# Recognition of Immunity protein 8 by a helical minibinder

The target, Immunity protein 8 from Pseudomonadota (possibly a single domain of it): MSIRLEIVDLRSLDVDDPGSWRPAAPEDVYLVFELEIGEADVSGAHVFQLLVATPEGVAAHHRGRALQAYDSMSERRNGLGIDAMLVLDRYRWSSLRDLLSQRVASCERATWAESLDCLRAKFFWEYEGLERR

The starting binder, 75 residues long: MKTLAELAIERLRRIKSYMDENSIDPSALGFAFKYAEYRGKATEEEIEEVLNELKELFGDGKYDELYEELKEALQ

Predicted structure:
């Protein structure tokens, strides 16, 4: 029997109101989202980050940068093997909400600890890299 | 709606609590926080608010290199 995961909050660091935001070019977006994900009916959600982009957004981002020193998502992936990117053909809030819901639901396991292991492979967890020695 | 400084401060506090609960050495802080996605969006005042909270949570002077890394990441 799997626990149920819930997206308690969904926000962007790039756009104040992503639900009402209408980009000039929906096929060309590159946004960082934060999700608060927890067990349904249980208090205490954790914070996760995800890059949401279109193929043109990824290409335009790379074309416009001398990207050699620091990219938080690239550093996280290179160091930890985390696939914290969602690619979509165009920005549409309803589609994004559905895709994110499906991504989270795919990580529902018997316990929070097991569910978290799956989430950490698909999102960048707020405590990622903090380990006991 | 929360400012970038408020979000960063919340994250620092959550990280501190997590590290205390799990007996994690504060030297690990830089890895976790330098991945925050503030990408030059914070004002000078916001950066100072975050850096003051960092010093309050983790101590003054002990982490000068981390302090500079976080300052750069917040700009």
């Amino acid at each position: 029997m799997s626990i149920r995961l819930e997206i308690v909050d969904l926000r962007s660091l790039d756009v104040d109101d992503p639900g009402s935001w209408r980009p000039a070019a929906p096929e060309d977006v590159y946004l960082v989202f934060e999700l608060e994900i927890g067990e349904a009916d249980v208090s205490g959600a954790h914070v996760f980050q995800l890059l949401v982009a279109t193929p043109e957004g990824v290409a335009a981002h790379h074309r416009g940068r001398a990207l050699q020193a620091y990219d938080s998502m690239s550093e996280r992936r290179n160091g930890l093997g985390i696939d914290a990117m969602l690619v979509l053909d165009r920005y549409r809030w309803s589609s994004l909400r559905d895709l994110l819901s499906q991504r989270v639901a795919s990580c529902e396991r018997a316990t929070w600890a097991e569910s978290l292991d799956c989430l950490r492979a698909k999102f960048f967890w707020e405590y990622e890299g903090l380990e006991r020695r | 709606m929360k400012t970038l400084a408020e979000l960063a401060i919340e994250r620092l506090r959550r990280i501190k609590s997590y590290m205390d609960e799990n007996s994690i050495d504060p030297s690990a802080l830089g890895f976790a926080f330098k991945y925050a996605e503030y990408r030059g969006k914070a004002t000078e005042e916001e950066i100072e608010e975050v850096l003051n909270e960092l010093k309050e949570l983790f101590g003054d002077g002990k982490y000068d290199e981390l302090y500079e890394e976080l300052k750069e990441a917040l700009q």

The site spanned target strands and two loops, one around L13–D16 and another around W125–E131. From the binder's first helix, L7 lay against target R11, R14 formed a salt bridge with target E126, and I15 and Y18 met target Y127 and L130. The second helix contributed F31 and E37, and just beyond it binder K41 paired with target D14.

All structures and binding effects described here were predicted by computation, and none was measured. Each design was made from the best one so far, called the current lead, and compared with it.

## The second helix and the target's W125–E131 loop

The predicted effect of F33→L on binding was strongly negative. Binder F33, in the second helix, had no steady contact with the target, yet the leucine variant could not be placed with confidence. No lost contact explained this, although the ring may have supported the helix in a way that the smaller leucine could not.

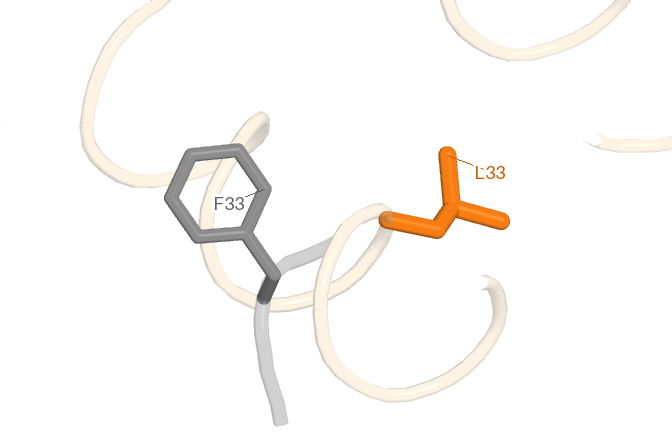
F33→L overlaid on the earlier pose, with the old side chain gray and the new one orange; target residues, blue in other close-ups, were too distant to draw. In every panel, a dashed line is a polar contact in that particular model; a bond that most other predictions lack is treated as absent in the text.

The Y18→L mutant looked, in the model, like a large step backward. Binder Y18 had reached from the first helix to target W125, Y127 and L130, and with leucine no reliable complex emerged. Leucine is hydrophobic but lacks the flat ring and hydroxyl, either of which may have suited this partly aromatic patch.

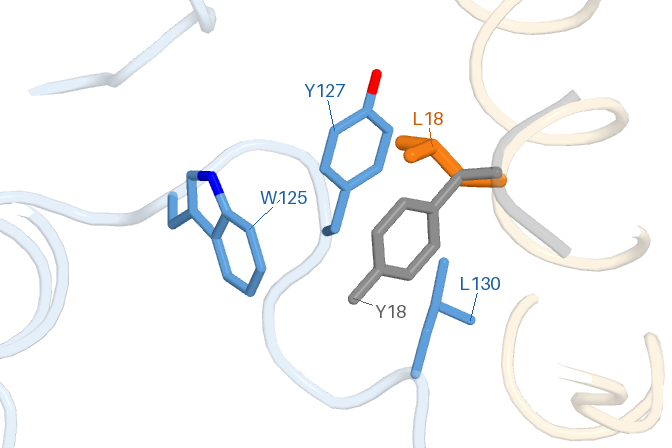
Y18→L overlaid on the earlier pose, beside target W125, Y127 and L130.

Benchmarked against the current lead, the Y18→W variant ranked far lower for predicted binding. It too lacked a well-defined placement against the target. Aromatic character alone was apparently insufficient, and the patch may have required the particular size and shape of tyrosine.

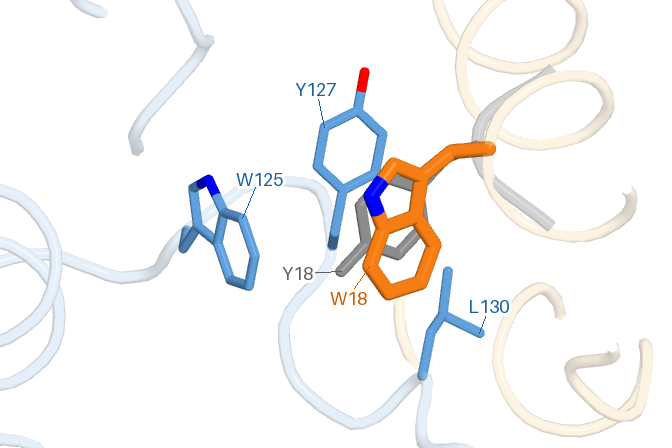
Y18→W superimposed on the earlier pose, with target W125, Y127 and L130.

R39→Y versus the current lead was about equivalent in predicted binding. Binder R39, in the loop after the second helix, had no regular partner, whereas tyrosine rested on target V32. The binder shifted, bringing R14 against target V47 but taking E37 off target V32. These gains and losses may have cancelled, and the mutation was not kept.

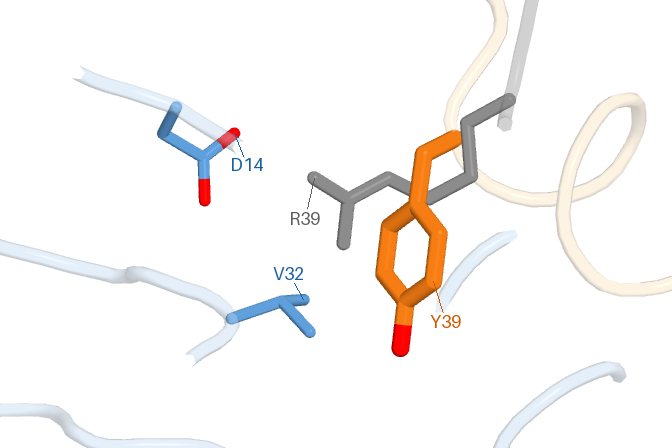
R39→Y with target D14 and V32.

The computed consequence of K34→L + Y35→F + E37→A was greatly weakened binding. Of these second-helix residues, only E37 had steadily touched the target, at L13 and V32. Stripping polar groups from all three left no dependable binding arrangement, and the loss could not be assigned to any single mutation.

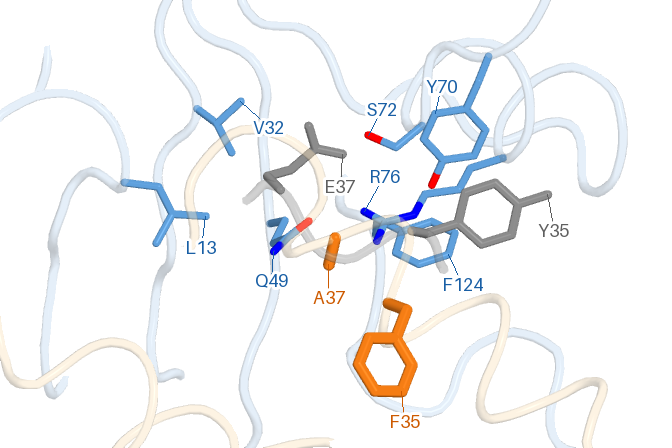
Y35→F + E37→A overlaid on the earlier pose, with target L13, V32, Q49, Y70, S72, R76 and F124.

Modeling suggested that, upon L29→F, the binder gained affinity for the target. This loop residue only grazed target L130, both before and after, while binder R14 acquired a contact with target V47. The larger ring may have helped indirectly by adjusting how the binder sat. This design replaced the starting binder as the current lead.

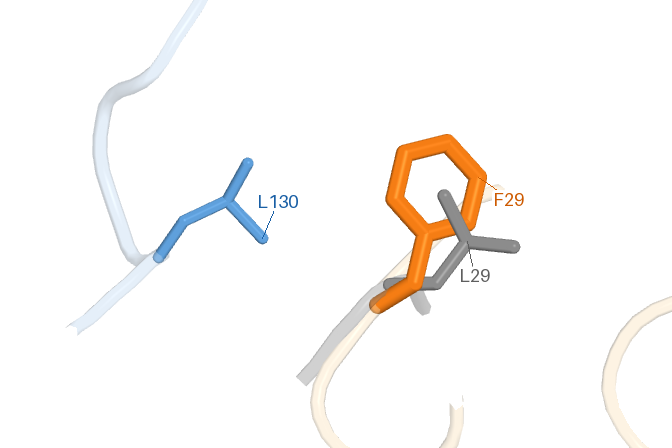
L29→F beside target L130.

## The two ends of the first helix

L4→K had a strongly negative effect on predicted binding. Binder L4, near the start of the first helix, had brushed target L13, but lysine found no steady partner. The binder moved, separating L7 from target R11 and R14 from target V47. A charged side chain probably matched the target's leucine poorly, even where contact had been light.

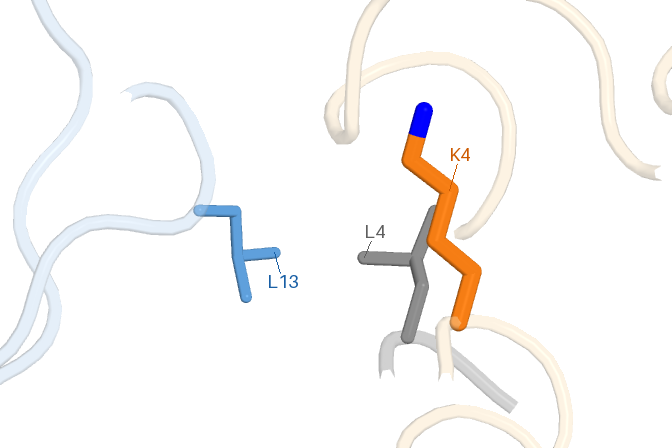
L4→K beside target L13.

The L4→Y mutant looked like a step backward in the prediction. Tyrosine did not maintain the touch on target L13, and the binder shifted. Binder L7 left target R11, F33 left target F124, and K34 lost a hydrogen bond to the backbone of target E128. Since an uncharged replacement also fared worse, leucine's compact aliphatic shape seemed to matter.

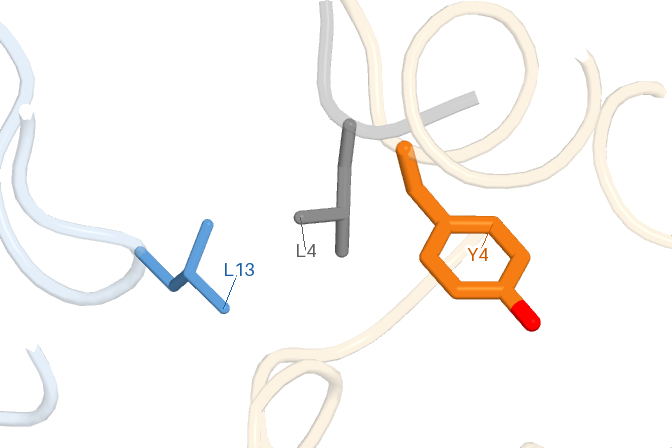
L4→Y beside target L13.

Set against the current lead, the Y18→S variant ranked far lower for computed binding. The tyrosine had been lying against target Y127 and L130, and serine gave no trustworthy pose. A hydroxyl on a short side chain presumably could not replace the ring's surface, which again suggested a need for the whole tyrosine.

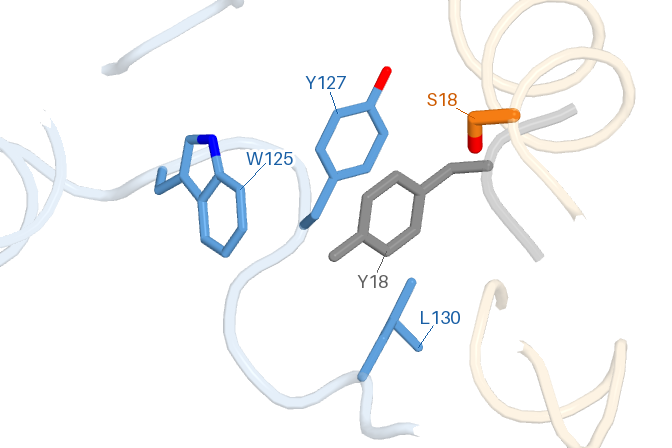
Y18→S overlaid on the earlier pose, near target W125, Y127 and L130.

## The second helix and the surroundings of target E126

I24→L + G30→N + E37→G versus the current lead came out stronger in predicted binding. In the binder's loop, L24 retained target L130 but gave up target E131, while position 30 still had no steady contact. Binder E37 had leaned on target V32 and Q49, whereas glycine only skimmed these and target L13 and M73. Binder K41 gained packing against target D14, although R39 approached the like-charged target R65.

Removing the glutamate may have let the second helix settle against a generally acidic target, but no design isolated that change. All three mutations were carried forward alongside F29.

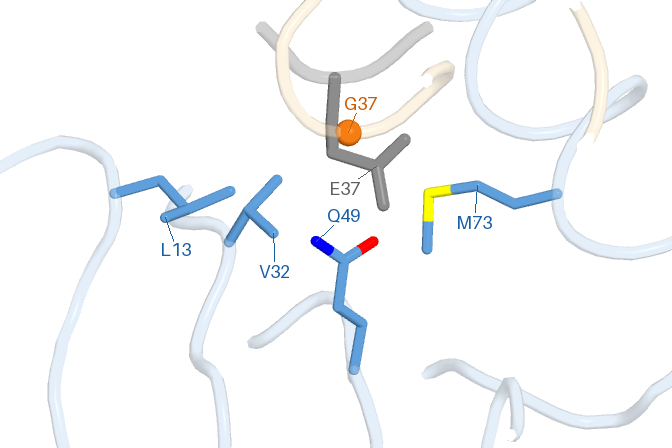
E37→G with target L13, V32, Q49 and M73.

The modeled consequence of F33→L in this new background was much weaker binding. Binder F33 had by now settled against target F124 and E128, and leucine held neither. The binder shifted, K41 lost its packing on target D14, and R39 moved away from target R65. Given the earlier result, the ring may have served both as a contact and as a structural support.

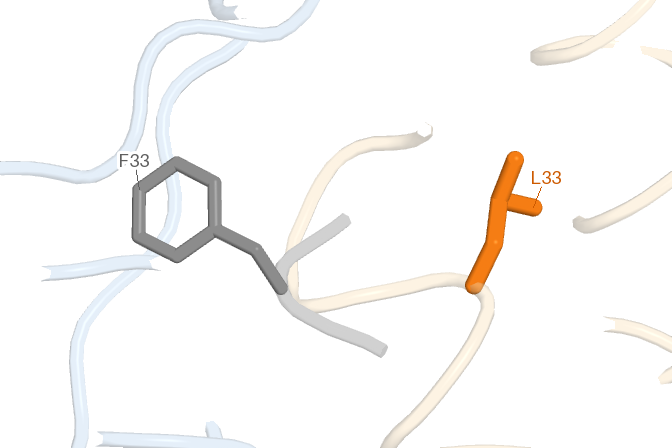
F33→L with the old binder overlaid on the new pose and no target residue near enough to draw.

Upon R14→W, modeling suggested, the binder lost much of its affinity. Binder R14 had hydrogen-bonded to the backbone of target A45, lain against V47 and formed a salt bridge with E126. With tryptophan, no convincing complex was found. A rigid, neutral indole cannot pair charges with glutamate and probably fitted this polar junction badly.

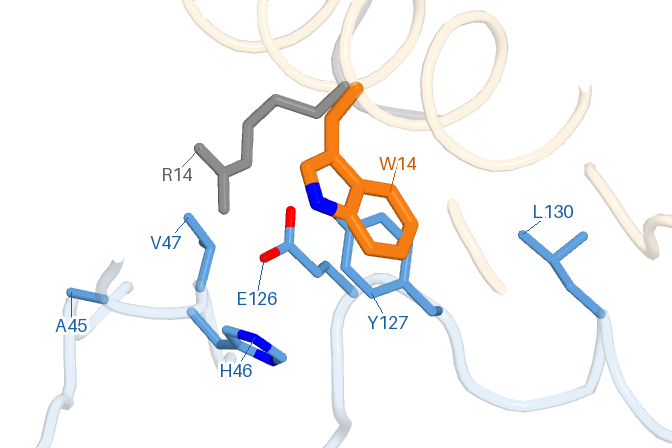
R14→W overlaid on the earlier pose, among target A45, H46, V47, E126, Y127 and L130.

The effect of M19→V + F33→L + K34→T on binding was predicted to be strongly negative. Binder M19 had only grazed target L130, but F33 had met target F124 and E128, and K34 had hydrogen-bonded to the target backbone at E126 and E128. The variant could not be reliably positioned. F33→L alone had been very costly, so the part played by the other mutations remained unknown.

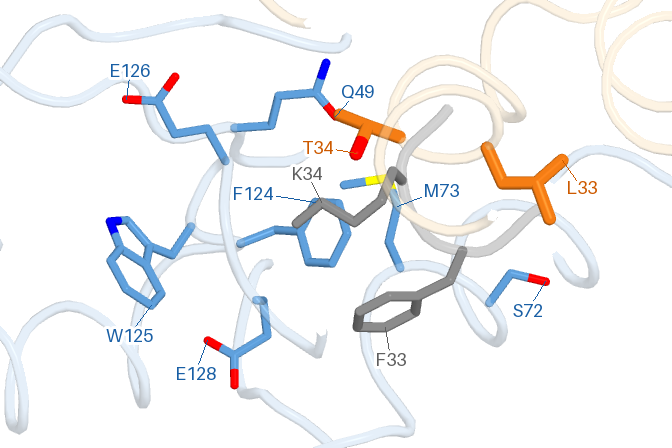
F33→L + K34→T overlaid on the earlier pose, with target Q49, S72, M73, F124, W125, E126 and E128.

## From the fourth helix to the target's loops

The G61→R mutant looked like an improvement in the model. Position 61, in the binder's fourth helix, had no steady target contact with either residue, although binder M1 newly rested against target D17. Arginine favors a helix more than glycine does, and its charge might complement an acidic target, but the contacts did not establish a cause. The design became the current lead.

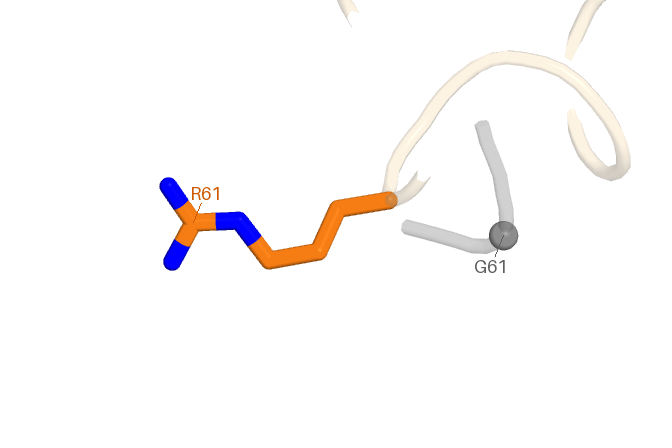
G61→R, with no target residue close enough to be shown.

Benchmarked against the current lead, the R14→K variant ranked far lower for predicted binding. Lysine preserved the backbone hydrogen bond to target A45 and the salt bridge with E126, but lay against target E126 and Y127 instead of V47. Binder F29 also gained packing on target L130. Positive charge thus seemed insufficient, and arginine's longer reach and flat guanidinium group may have been what this site required.

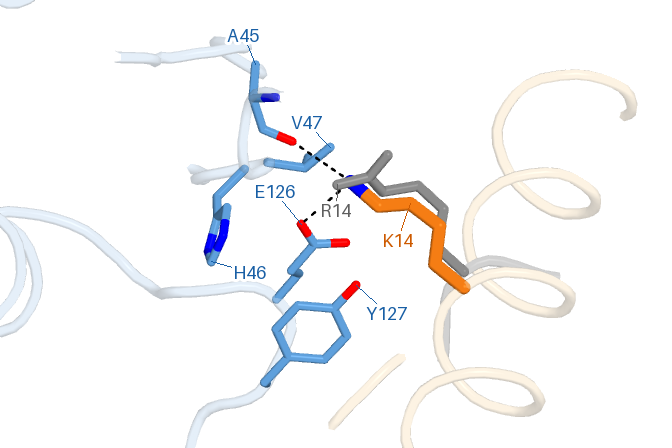
R14→K among target A45, H46, V47, E126 and Y127.

L4→R versus the current lead was far weaker in computed binding. Binder L4 had by then packed against target L13, which arginine merely brushed. As the binder shifted, M1 left target D17, F33 left target M73, and K34 lost its hydrogen bond to the backbone of target W125. As with lysine and tyrosine, the distant losses suggested that leucine helped to orient the whole binder.

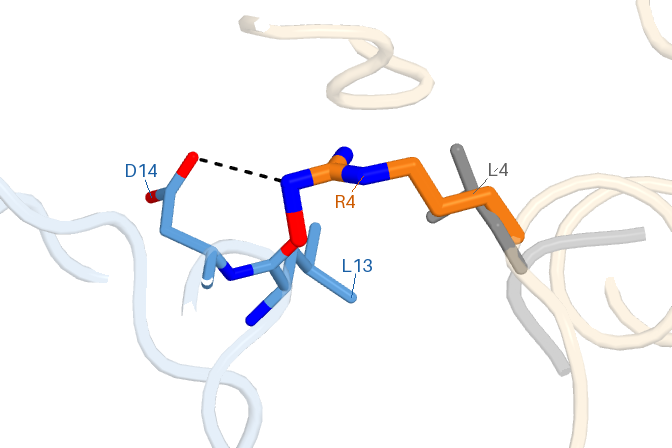
L4→R with target L13 and D14.

The predicted consequence of S23→A was greatly weakened binding. Binder S23, in the loop after the first helix, had no steady target partner. Alanine lightly touched target R132, and binder M1 lost target D17. These small changes did not explain so large an effect, though serine may have helped to shape the loop.

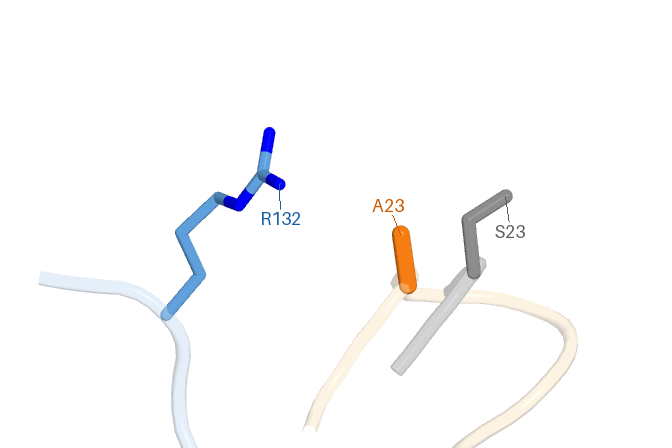
S23→A beside target R132.

Modeling suggested that, upon L4→K + K34→D + Q75→K, the binder lost a great deal of affinity. Binder K4 hydrogen-bonded to the backbone of target L13 in place of leucine's packing, and terminal position 75 stayed unengaged. Binder D34 lost lysine's hydrogen bonds to the backbone of target W125, E126 and E128, as expected of a carboxylate, which cannot donate them.

The binder also shifted, and its M1, L7 and F33 parted from target D17, R11 and M73, respectively. Charge reversal beside an acidic loop plausibly contributed, but L4→K had already been damaging on its own.

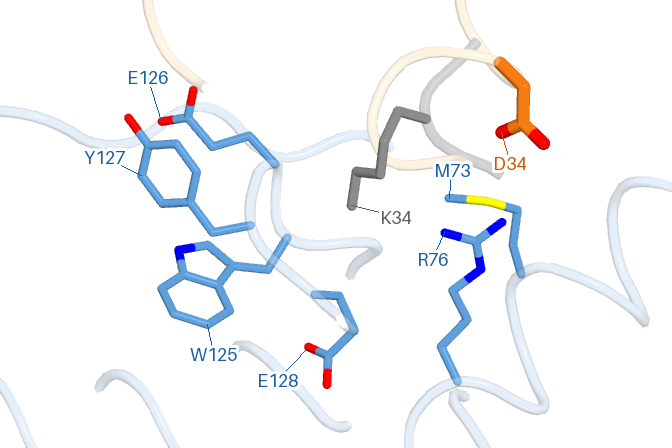
K34→D with target M73, R76, W125, E126, Y127 and E128.

## The interface as a whole

The best design overall carried I24→L + L29→F + G30→N + E37→G + G61→R. It ranked far above the starting binder for predicted binding, and its interface was modeled with confidence.

Its sequence: MKTLAELAIERLRRIKSYMDENSLDPSAFNFAFKYAGYRGKATEEEIEEVLNELKELFGDRKYDELYEELKEALQ

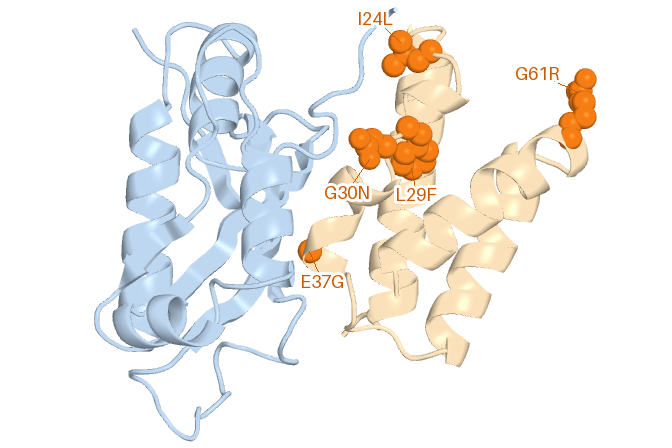
The whole final complex, with the target pale blue, the binder pale orange and the side chains that differ from the start as orange spheres.

The predictions favored a binder that engaged both target loops and the strands between them. At the target's W125–R132 loop, they favored tyrosine at binder position 18 against target Y127 and L130, flanked by the aliphatic I15 and L24. Arginine was preferred at position 14, where it linked target A45, V47 and E126. Binder K34 donated hydrogen bonds to the same loop's backbone, although it was never changed alone.

Across the site, the preferred residues were leucine at binder position 4, against target L13, and phenylalanine at 33, finally against target S72 and M73. Binder R11 and Y38 made polar contacts with target E34, and binder K41 paired with target D14, but these positions were not varied. The predictions also favored F29, R61 and the combination of L24, N30 and G37, mostly at positions with little direct contact.

They disfavored charged or bulky aromatic residues at binder position 4, alanine at 23, and even seemingly conservative replacements for R14, Y18 and F33. For this target, the modeled advantage lay in keeping those side chains intact and adjusting the binder around them.